The target was a mobilization protein from Brucellaceae.

Target sequence: MASSKQQAERLRKQRERQKEYRDRMRAERKPTRDDVARVFLHFMIAKAMKSGNQDGMEKLIDLLLDGLADQGFDKDASLDVIDDLIDR

Starting antibody Fv, numbered sequentially along each chain: VH: QVQLQQSGAELAKPGASVNLSCKASGYFFTLKYMHWVKQRPGQGLEWIGYINPSKGETSYNQQFKDKATLTADKSSSTAYMQLSRLTYEDSSVYYCARGRLPYPRRRGRMSVWGTGTTVTVSS VL: DVLMTQIPLSLPVSLGDQASISCRSSQNSLLSDNPNNLEWYLQKPGQSPKLLIYKVSNRASGVPDRFSGSGSGTDFTLKISRVEAEDLGVYYCFQSFQSPYTFGSGTKLEIK

Co-folded model of the target and the binder:
């Protein structure tokens, strides 16, 4: 019973630290890992569209599917996400 | 932005042929199936077929296999449908519609549609 | 060929009503390789069709959450919780679990 109170207090302090971290990152204009990944993905899609290298894009999609499958993601669901990302 | 621009209205006589075009922009033309759909005046939608623009692979509704021929020109990002031996029943609006990645068994989900081309067959 | 039967063919409503549209396939989608390949399209007057729902229940980008899809096998349903003027038009179900792919006959949603 005492450990439940101690655990709740630790979780509350953890959430406060995470909020403070996010607020500082915004104030410093520092991107998150997801921001960098999104910008990189957009660049790769735009470059492939500009170059017209569609065989290379298909091969990249196959590599993505294999990597996602290795991490336990369903291939059809992964294709849906990839298909939507290409539309963006 | 993704767009499918279809060619202008066609007037044709029975027995003639017409070639309809669908120019894609704003995405990788060869990475998505292109579907074609027929709509008779005041009526519902009929699926004609699709083409994989990368490889030229086609699939047709059997009802249309002797009527429609689907092709694609990768260099111009344009899909084509030729309708042959026209009859009055071919008078319709014809749509192109972008499908999904041509990865095995990925079908449907026509997320972007052209504005349609009206074909009128009249003597 | 898979016949897609839509009920009703015409659905008069008042704005703000709930609407329910049924689509029944002549073949069981669960026996196909792609049992969830069922979609709903809306064609507004004078416009091209637009994708609303894919894989039975997933809303396409930009589609309001008042639209929902459900079903499996032979019976599929589209529901609109509160009809708005922009929702008027003809709704089509579409199956791509078996070639040739087929549309339903359409349901016209119109003002009473």
């Amino acid at each position: 019973m005492a450990s439940s109170k101690q655990q709740a207090e630790r979780l509350r302090k953890q959430r406060e630290r995470q909020k403070e971290y996010r607020d500082r990152m915004r104030a410093e204009r520092k991107p998150t890992r997801d921001d960098v990944a999104r910008v990189f993905l957009h660049f790769m899609i735009a470059k492939a569209m500009k170059s017209g290298n569609q065989d290379g894009m298909e091969k990249l999609i196959d590599l993505l599917l294999d990597g996602l499958a290795d991490q336990g993601f369903d291939k059809d669901a992964s294709l849906d996400v990839i298909d939507d990302l290409i539309d963006r | 932005q993704v767009q499918l621009q279809q060619s202008g209205a066609e007037l044709a006589k029975p027995g003639a042929s017409v070639n309809l075009s669908c120019k894609a922009s704003g995405y990788f033309f060869t990475l998505k199936y292109m579907h074609w759909v027929k709509q008779r005046p005041g009526q519902g939608l009929e699926w004609i077929g699709y083409i994989n623009p990368s490889k030229g692979e086609t699939s047709y509704n059997q009802q249309f296999k002797d009527k429609a021929t689907l092709t694609a020109d990768k260099s111009s990002s344009t899909a084509y449908m030729q309708l042959s031996r026209l009859t009055y029943e071919d008078s319709s609006v014809y749509y192109c519609a972008r499908g999904r990645l041509p990865y095995p068994r990925r079908r449907g989900r026509m997320s972007v549609w052209g504005t349609g081309t009206t074909v009128t067959v009249s003597s | 060929d898979v016949l897609m039967t839509q009920i009703p063919l015409s659905l008069p409503v008042s704005l703000g009503d709930q609407a329910s549209i049924s689509c029944r396939s002549s073949q069981n989608s669960l026996l196909s390789d792609n049992p969830n390949n069922l979609e709903w399209y809306l064609q507004k007057p004078g416009q091209s069709p637009k994708l609303l729902i894919y894989k039975v229940s997933n809303r396409a980008s930009g589609v309001p959450d008042r639209f929902s899809g459900s079903g499996s096998g032979t019976d599929f349903t589209l529901k609109i919780s509160r009809v708005e003027a922009e929702d008027l038009g003809v709704y089509y179900c579409f199956q791509s679990f078996q070639s040739p792919y087929t549309f339903g006959s359409g349901t016209k949603l119109e003002i009473k």

All structures and binding outcomes described here are computed predictions, not measurements.

## Step 1: Positions 27 and 101

The first edits were heavy-chain Tyr27→Glu/Leu101→Arg. Tyr27, in CDR-H1, grazed target Met49, while Leu101, in CDR-H3, lay against target Asp83 and hydrogen-bonded to it through the backbone. The pair was predicted to weaken binding and was dropped. The variant could not be placed reliably on the target. Either new charge may have disturbed packing.

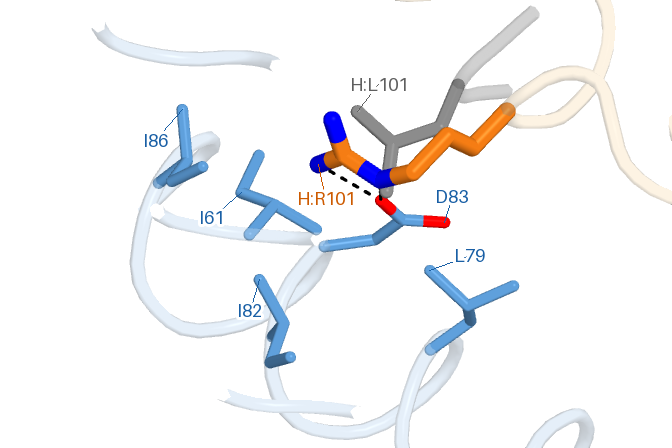
Heavy-chain Leu101→Arg near target Leu79, Ile82 and Asp83, with the old side chain gray, the new one orange and target residues blue. These views use one predicted model apiece and draw its polar contacts as dashes; only those that persist from model to model count as bonds in the text.

## Step 2: Positions 101 and 54

Heavy-chain Leu101→Ile came with light-chain Tyr54→Lys. Leu101 sat against target Asp83; framework Tyr54 had no lasting target contact. Predicted binding was essentially unchanged, so the starting sequence remained the working design. Ile101 kept the backbone bond and packed against Ile82 and Asp83. Lys54 formed a salt bridge with target Asp84, but heavy-chain Arg100 lost its bridge to Asp83, perhaps cancelling the benefit.

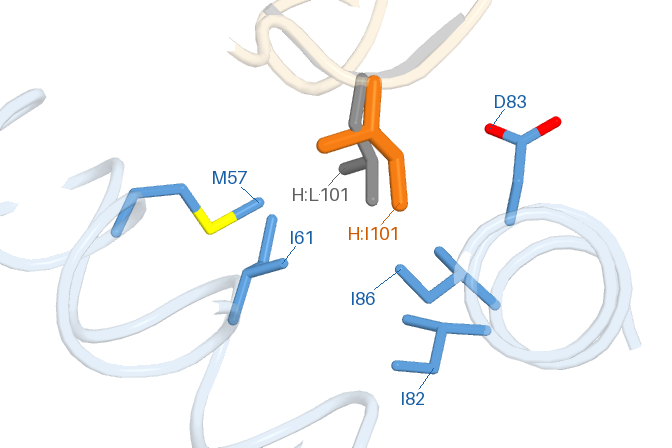
Heavy-chain Leu101→Ile near target Ile82, Asp83 and Ile86, with the old binder overlaid on the new pose.

## Step 3: Positions 30 and 109

Heavy-chain Thr30→Ile/Arg109→Asp replaced a threonine that packed against and hydrogen-bonded to target Gln54, and a CDR-H3 arginine that only brushed target Asp80 and Asp84. Neither a gain nor a loss was predicted, and the edits were left behind. Ile30 held Gln54 through packing and a backbone hydrogen bond, suggesting that the hydroxyl was dispensable. Asp109 made no persistent contact.

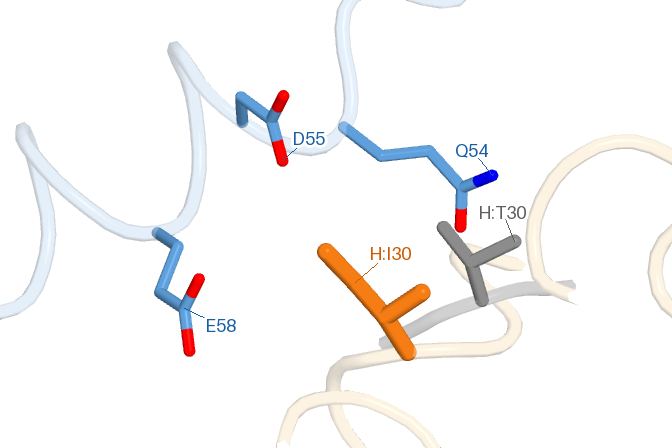
Heavy-chain Thr30→Ile beside target Gln54, Asp55 and Glu58.

## Step 4: Position 102

Heavy-chain Pro102→Lys changed a CDR-H3 residue with no stable target contact. This was predicted to strengthen binding, and it entered the working design. Lys102 packed against target Glu58 and formed a salt bridge with it, a likely source of the gain. Removing proline may also have let the loop settle: heavy-chain Leu101 reached target Ile82, Tyr103 reached Ile61, and Arg106 replaced Arg100 in pairing with Asp83.

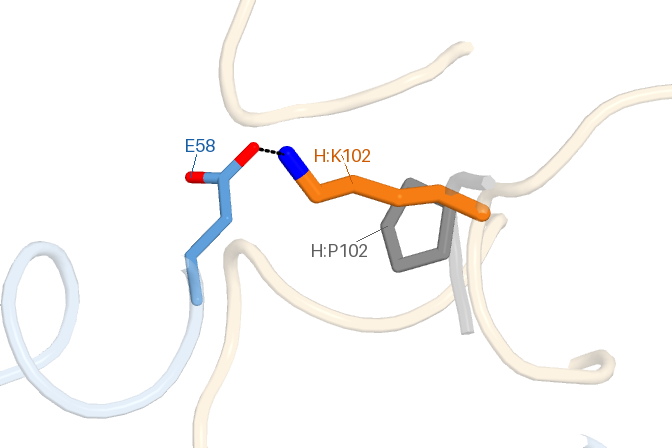
Heavy-chain Pro102→Lys beside target Glu58.

## Step 5: Positions 26, 30 and 103

Next came heavy-chain Gly26→Ile/Thr30→Asp/Tyr103→Phe. Gly26 skimmed target Met49, and Thr30 held Gln54. Tyr103 rested on target Ile61, Leu65 and Leu79 and hydrogen-bonded to Asp62. A predicted loss followed, and the working design stood. Ile26 found no partner, Asp30 let go of Gln54, and Phe103 lost Asp62 and Leu65. Heavy-chain Phe28 also shifted toward target Ile45 and Ile86. Losing either polar anchor could have contributed.

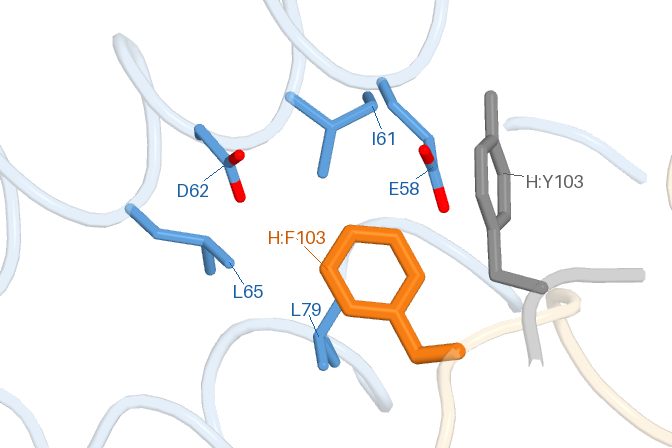
Heavy-chain Tyr103→Phe near target Ile61, Asp62, Leu65 and Leu79, with the old binder overlaid on the new pose.

## Step 6: Positions 28, 30 and 100

In heavy-chain Phe28→Ile/Thr30→Val/Arg100→Lys, the phenylalanine had covered target Ala48, Met49, Gly52, Gln54 and Met57. Thr30 had held Gln54, and Arg100 had paired with Asp80. The combination was predicted to improve binding and became the working design.

Ile28 packed against Met49, Gln54 and Met57, Val30 kept the packing and backbone bond to Gln54, and Lys100 leaned on Asp83. Heavy-chain framework Lys74 gained a hydrogen bond to Gln54 and a salt bridge to Asp55, although Tyr103 lost Ile61 and Asp62. Compact branched side chains may have seated CDR-H1 better, but no edit could be credited alone.

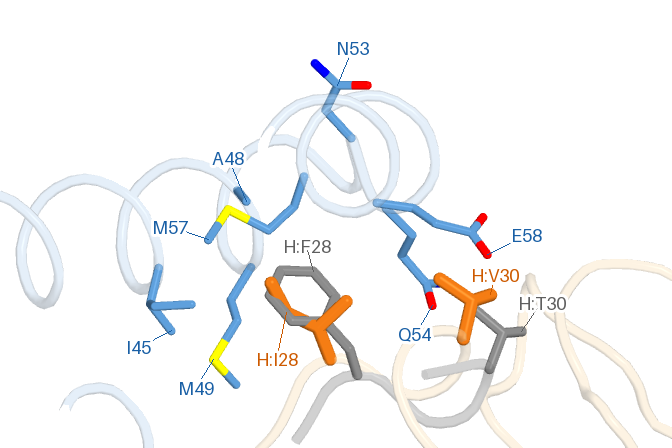
Heavy-chain Phe28→Ile/Thr30→Val near target Met49, Gln54 and Met57.

## Step 7: Position 101

Heavy-chain Leu101→Tyr enlarged a residue now nestled among target Leu79, Ile82, Asp83 and Ile86. Binding was predicted to weaken sharply, so leucine stayed. Tyr101 kept the backbone bond and reached Ile61 and Asp62, but left Ile82 and Ile86. Heavy-chain Leu31 also lost target Met57, and light-chain Lys55 lost Asp76. The ring probably fitted poorly in the space leucine had filled.

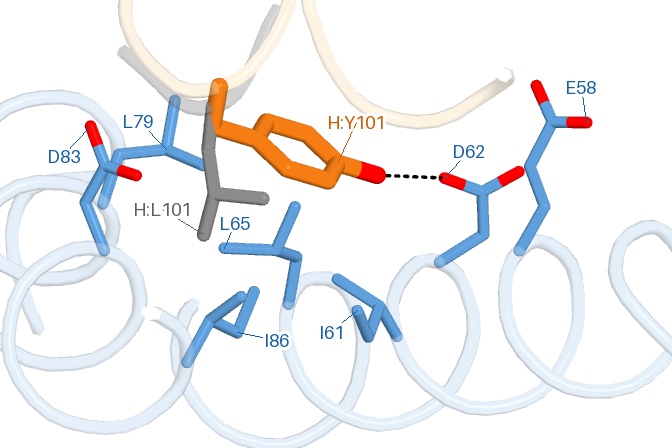
Heavy-chain Leu101→Tyr among target Ile61, Asp62, Leu79, Asp83 and Ile86.

## Step 8: Position 109

Heavy-chain Arg109→Thr removed a side chain that by now formed salt bridges with target Asp76 and Asp80. The result was a large predicted loss, and arginine was retained. No dependable pose emerged. Short, neutral threonine presumably could not replace those bridges. Aspartate had been tolerated in step 3, but Arg109 was then barely engaged, so its value apparently depended on the surrounding design.

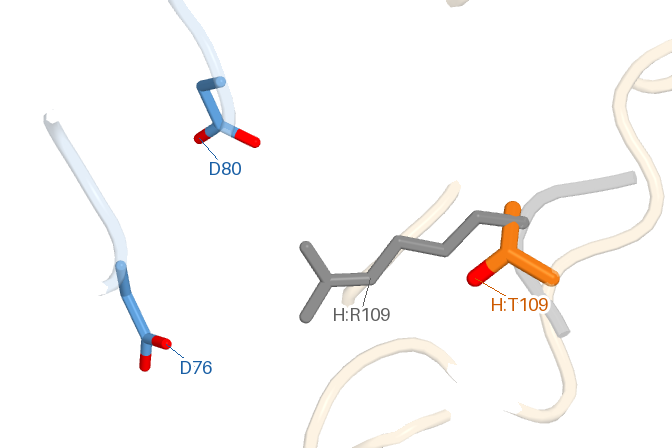
Heavy-chain Arg109→Thr near target Asp76 and Asp80.

## Step 9: Positions 26 and 29

Heavy-chain Gly26→Leu/Phe29→Ala altered a glycine at the edge of target Met49 and a phenylalanine whose backbone hydrogen-bonded to Gln54. These edits were predicted to impair binding severely and were discarded. The variant's placement was uncertain. Neither old residue offered much side-chain contact, so a change in CDR-H1 shape was a plausible cause.

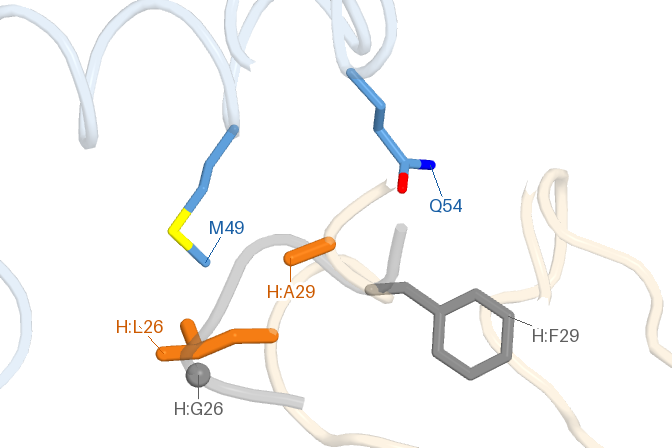
Heavy-chain Gly26→Leu/Phe29→Ala near target Met49 and Gln54, with the variant overlaid on the earlier pose.

## Step 10: Positions 27, 109 and 54

Heavy-chain Tyr27→Asn/Arg109→His was combined with light-chain Tyr54→Phe. Tyr27 grazed target Met49, Arg109 bridged Asp76 and Asp80, and Tyr54 lay against Asp80. A steep predicted loss left the working design as it was. Again there was no trustworthy pose. Histidine, shorter and mostly uncharged, could have failed as threonine did, though the other edits may have shared responsibility.

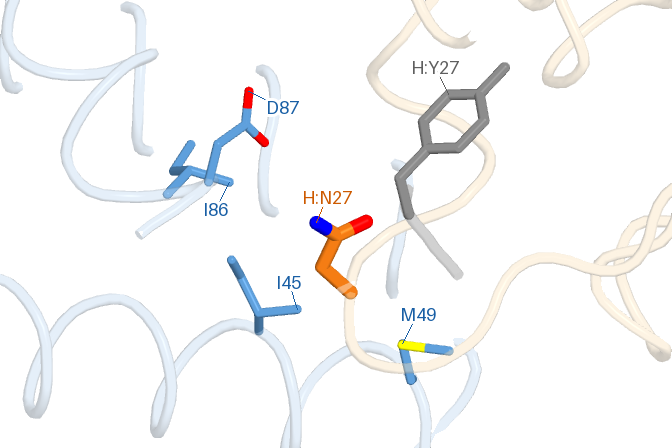
Heavy-chain Tyr27→Asn near target Ile45, Met49, Ile86 and Asp87.

## Step 11: Positions 98 and 58

Heavy-chain Arg98→Ala accompanied light-chain Asn58→Arg. Arg98, in CDR-H3, formed a salt bridge with target Asp87; Asn58, in CDR-L2, scarcely reached Asp80. Together they gave a predicted gain and joined the working design. Arg58 bridged Asp76 and Asp80, while Ala98 made no lasting contact. Heavy-chain Lys32 lost its bridges to Asp83 and Asp87, and Phe29 its bond to Gln54. Positive charge may have been more useful near Asp76 and Asp80 than near Asp87, although the edits were not tested separately.

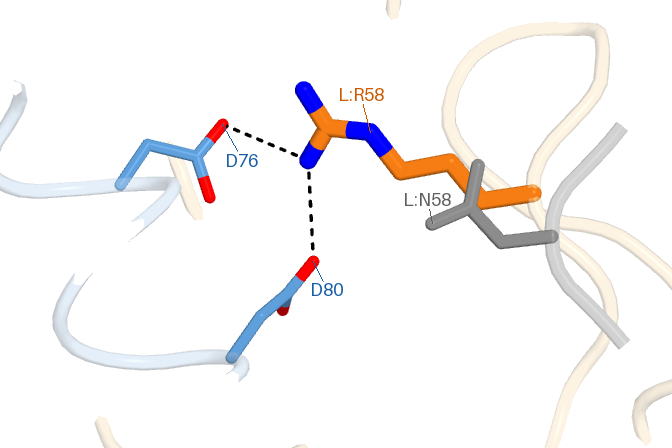
Light-chain Asn58→Arg beside target Asp76 and Asp80.

## Step 12: Position 29

Heavy-chain Phe29→Ala was now tried alone, at a residue only just touching target Gln54. It was predicted to weaken binding greatly and was rejected. No reliable pose was found, and direct contacts did not explain the loss. Phenylalanine here commonly packs into the antibody's own core, so it probably supported CDR-H1. This edit could also have sufficed for the loss in step 9.

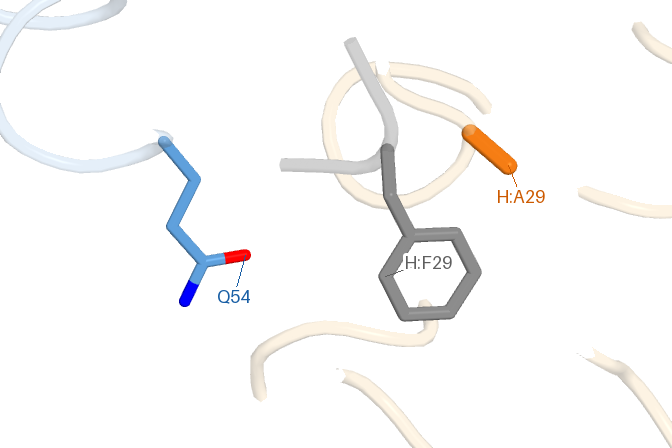
Heavy-chain Phe29→Ala beside target Gln54.

## Step 13: Positions 28 and 30

Heavy-chain Ile28→Phe/Val30→Met put larger side chains where Ile28 touched target Ile45, Met49, Gln54 and Met57, and Val30 held Gln54. The predicted loss was large, and neither edit was kept. Phe28 traded Ile45 for Ala48 and Ile86, and Met30 still held Gln54. Heavy-chain Lys32 and Phe29 regained the contacts lost in step 11, but Lys74 lost Gln54 and Asp55. The extra bulk may have displaced that framework contact.

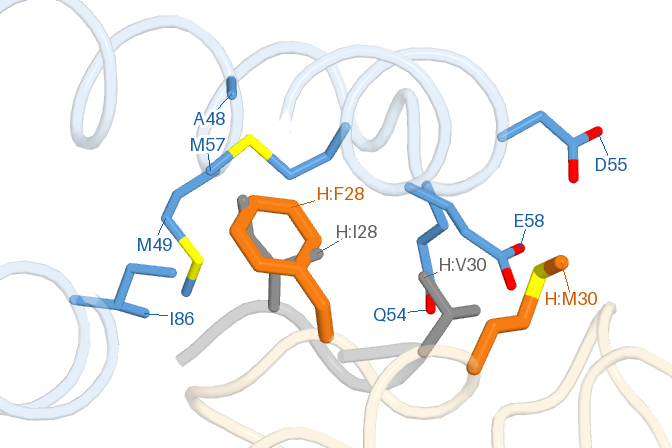
Heavy-chain Ile28→Phe/Val30→Met near target Ala48, Met49, Gln54, Met57 and Ile86.

## Step 14: Position 102

Heavy-chain Lys102→Arg exchanged one positive side chain for another at the salt bridge with target Glu58. This was predicted to impair binding markedly, so lysine remained. Arg102 formed the same bridge, leaving the loss unexplained by contacts. Conserving charge was evidently not enough.

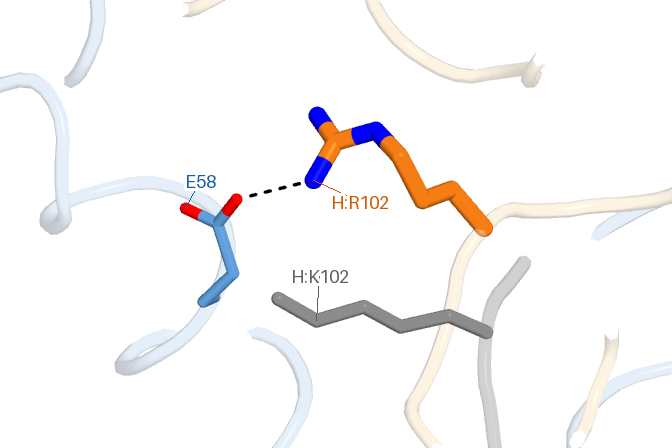
Heavy-chain Lys102→Arg beside target Glu58.

## Step 15: Positions 30 and 101

Heavy-chain Val30→Met/Leu101→Pro replaced the valine against target Gln54 and the leucine against Leu79, Ile82 and Asp83. With a major predicted loss, the pair was set aside. The model could not position this variant confidently. Proline lacks an amide hydrogen and restricts the backbone, so it may have broken position 101's hydrogen bond to Asp83. Met30 was also suspect after step 13.

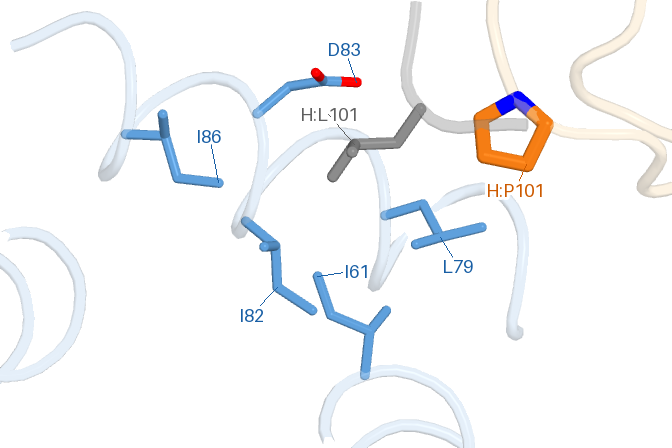
Heavy-chain Leu101→Pro near target Leu79, Ile82 and Asp83, with the variant overlaid on the earlier pose.

## Step 16: Position 106

Heavy-chain Arg106→Ala shortened a CDR-H3 side chain that bridged target Asp76, Asp80 and Asp83, packed against Asp76 and Leu79, and hydrogen-bonded to Asp76's backbone. Binding was predicted to weaken drastically, and arginine stayed. No convincing pose remained. Alanine offered neither charge nor reach, which suggested that Arg106 was a central anchor.

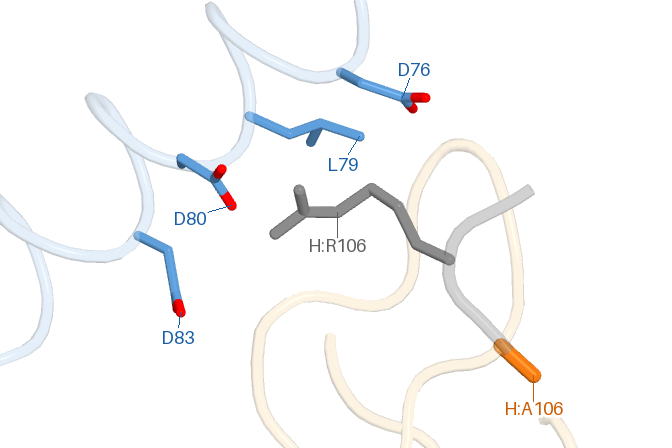
Heavy-chain Arg106→Ala among target Asp76, Leu79, Asp80 and Asp83.

## Step 17: Positions 30, 101 and 102

Heavy-chain Val30→Asp/Leu101→Phe/Lys102→Tyr changed the residues that held target Gln54, the Leu79–Asp83 stretch and Glu58, respectively. The set was predicted to impair binding strongly and was not adopted. The pose shifted: Asp30 only brushed Met49 and Gln54, Phe101 spread onto Met57 and Ile86 but lost the backbone bond to Asp83, and Tyr102 lay against Gln54 without a salt bridge. Broader packing apparently could not replace the lost polar contacts.

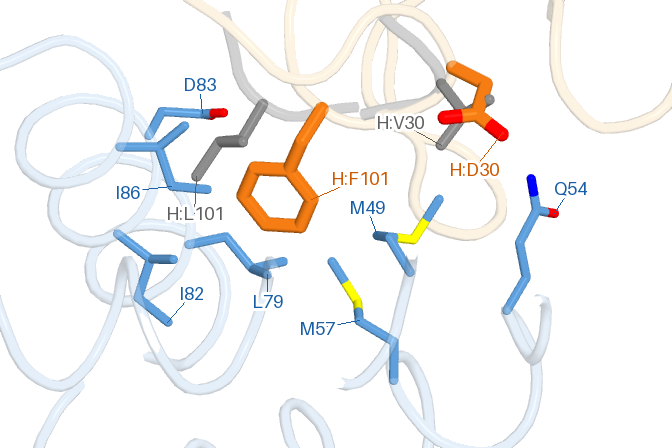
Heavy-chain Val30→Asp/Leu101→Phe near target Gln54, Met57, Ile82 and Asp83, with the old binder overlaid on the new pose.

## What the predictions favored

The best design came from step 11. It carried heavy-chain Phe28→Ile/Thr30→Val/Arg98→Ala/Arg100→Lys/Pro102→Lys and light-chain Asn58→Arg, and was predicted to bind far more strongly than the start, with a confidently modelled interface.

Final design: VH: QVQLQQSGAELAKPGASVNLSCKASGYIFVLKYMHWVKQRPGQGLEWIGYINPSKGETSYNQQFKDKATLTADKSSSTAYMQLSRLTYEDSSVYYCAAGKLKYPRRRGRMSVWGTGTTVTVSS VL: DVLMTQIPLSLPVSLGDQASISCRSSQNSLLSDNPNNLEWYLQKPGQSPKLLIYKVSRRASGVPDRFSGSGSGTDFTLKISRVEAEDLGVYYCFQSFQSPYTFGSGTKLEIK

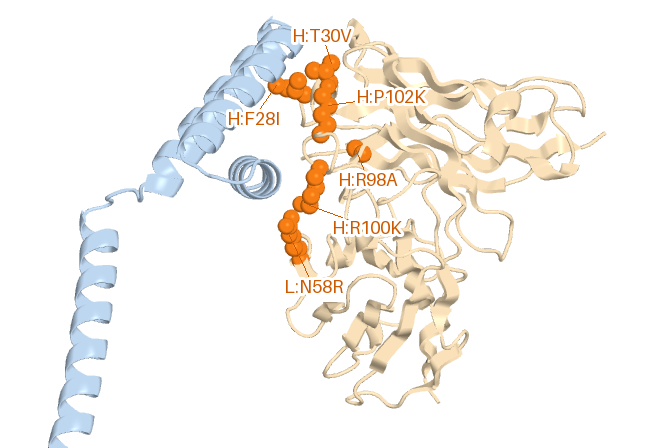
The whole final complex, with the target pale blue, the binder pale orange and side chains that differ from the start as orange spheres.

Against this helical site, the predictions favored well-placed positive charge beside compact hydrophobic side chains. The target's acidic cluster of Asp76, Asp80 and Asp83 was served by heavy-chain Arg106 and Arg109 and light-chain Arg58. Target Glu58 favored lysine at heavy-chain position 102, and Asp55 paired with heavy-chain Lys74.

The surface from target Ile45 through Met49, Gln54 and Met57 suited heavy-chain Ile28, Val30 and Leu31, with Phe29 probably supporting their loop. Target Leu79 and Ile82 suited leucine, or possibly isoleucine, at heavy-chain position 101, with its backbone bonded to Asp83 and Tyr103 packed alongside.

The predictions argued against removing the engaged arginines, truncating heavy-chain Phe29, or placing arginine at 102 or tyrosine at 101. Less certainly, because they came with other edits, they disfavored aspartate or methionine at heavy-chain position 30, changes at 26 and 27, and arginine, proline or phenylalanine at 101.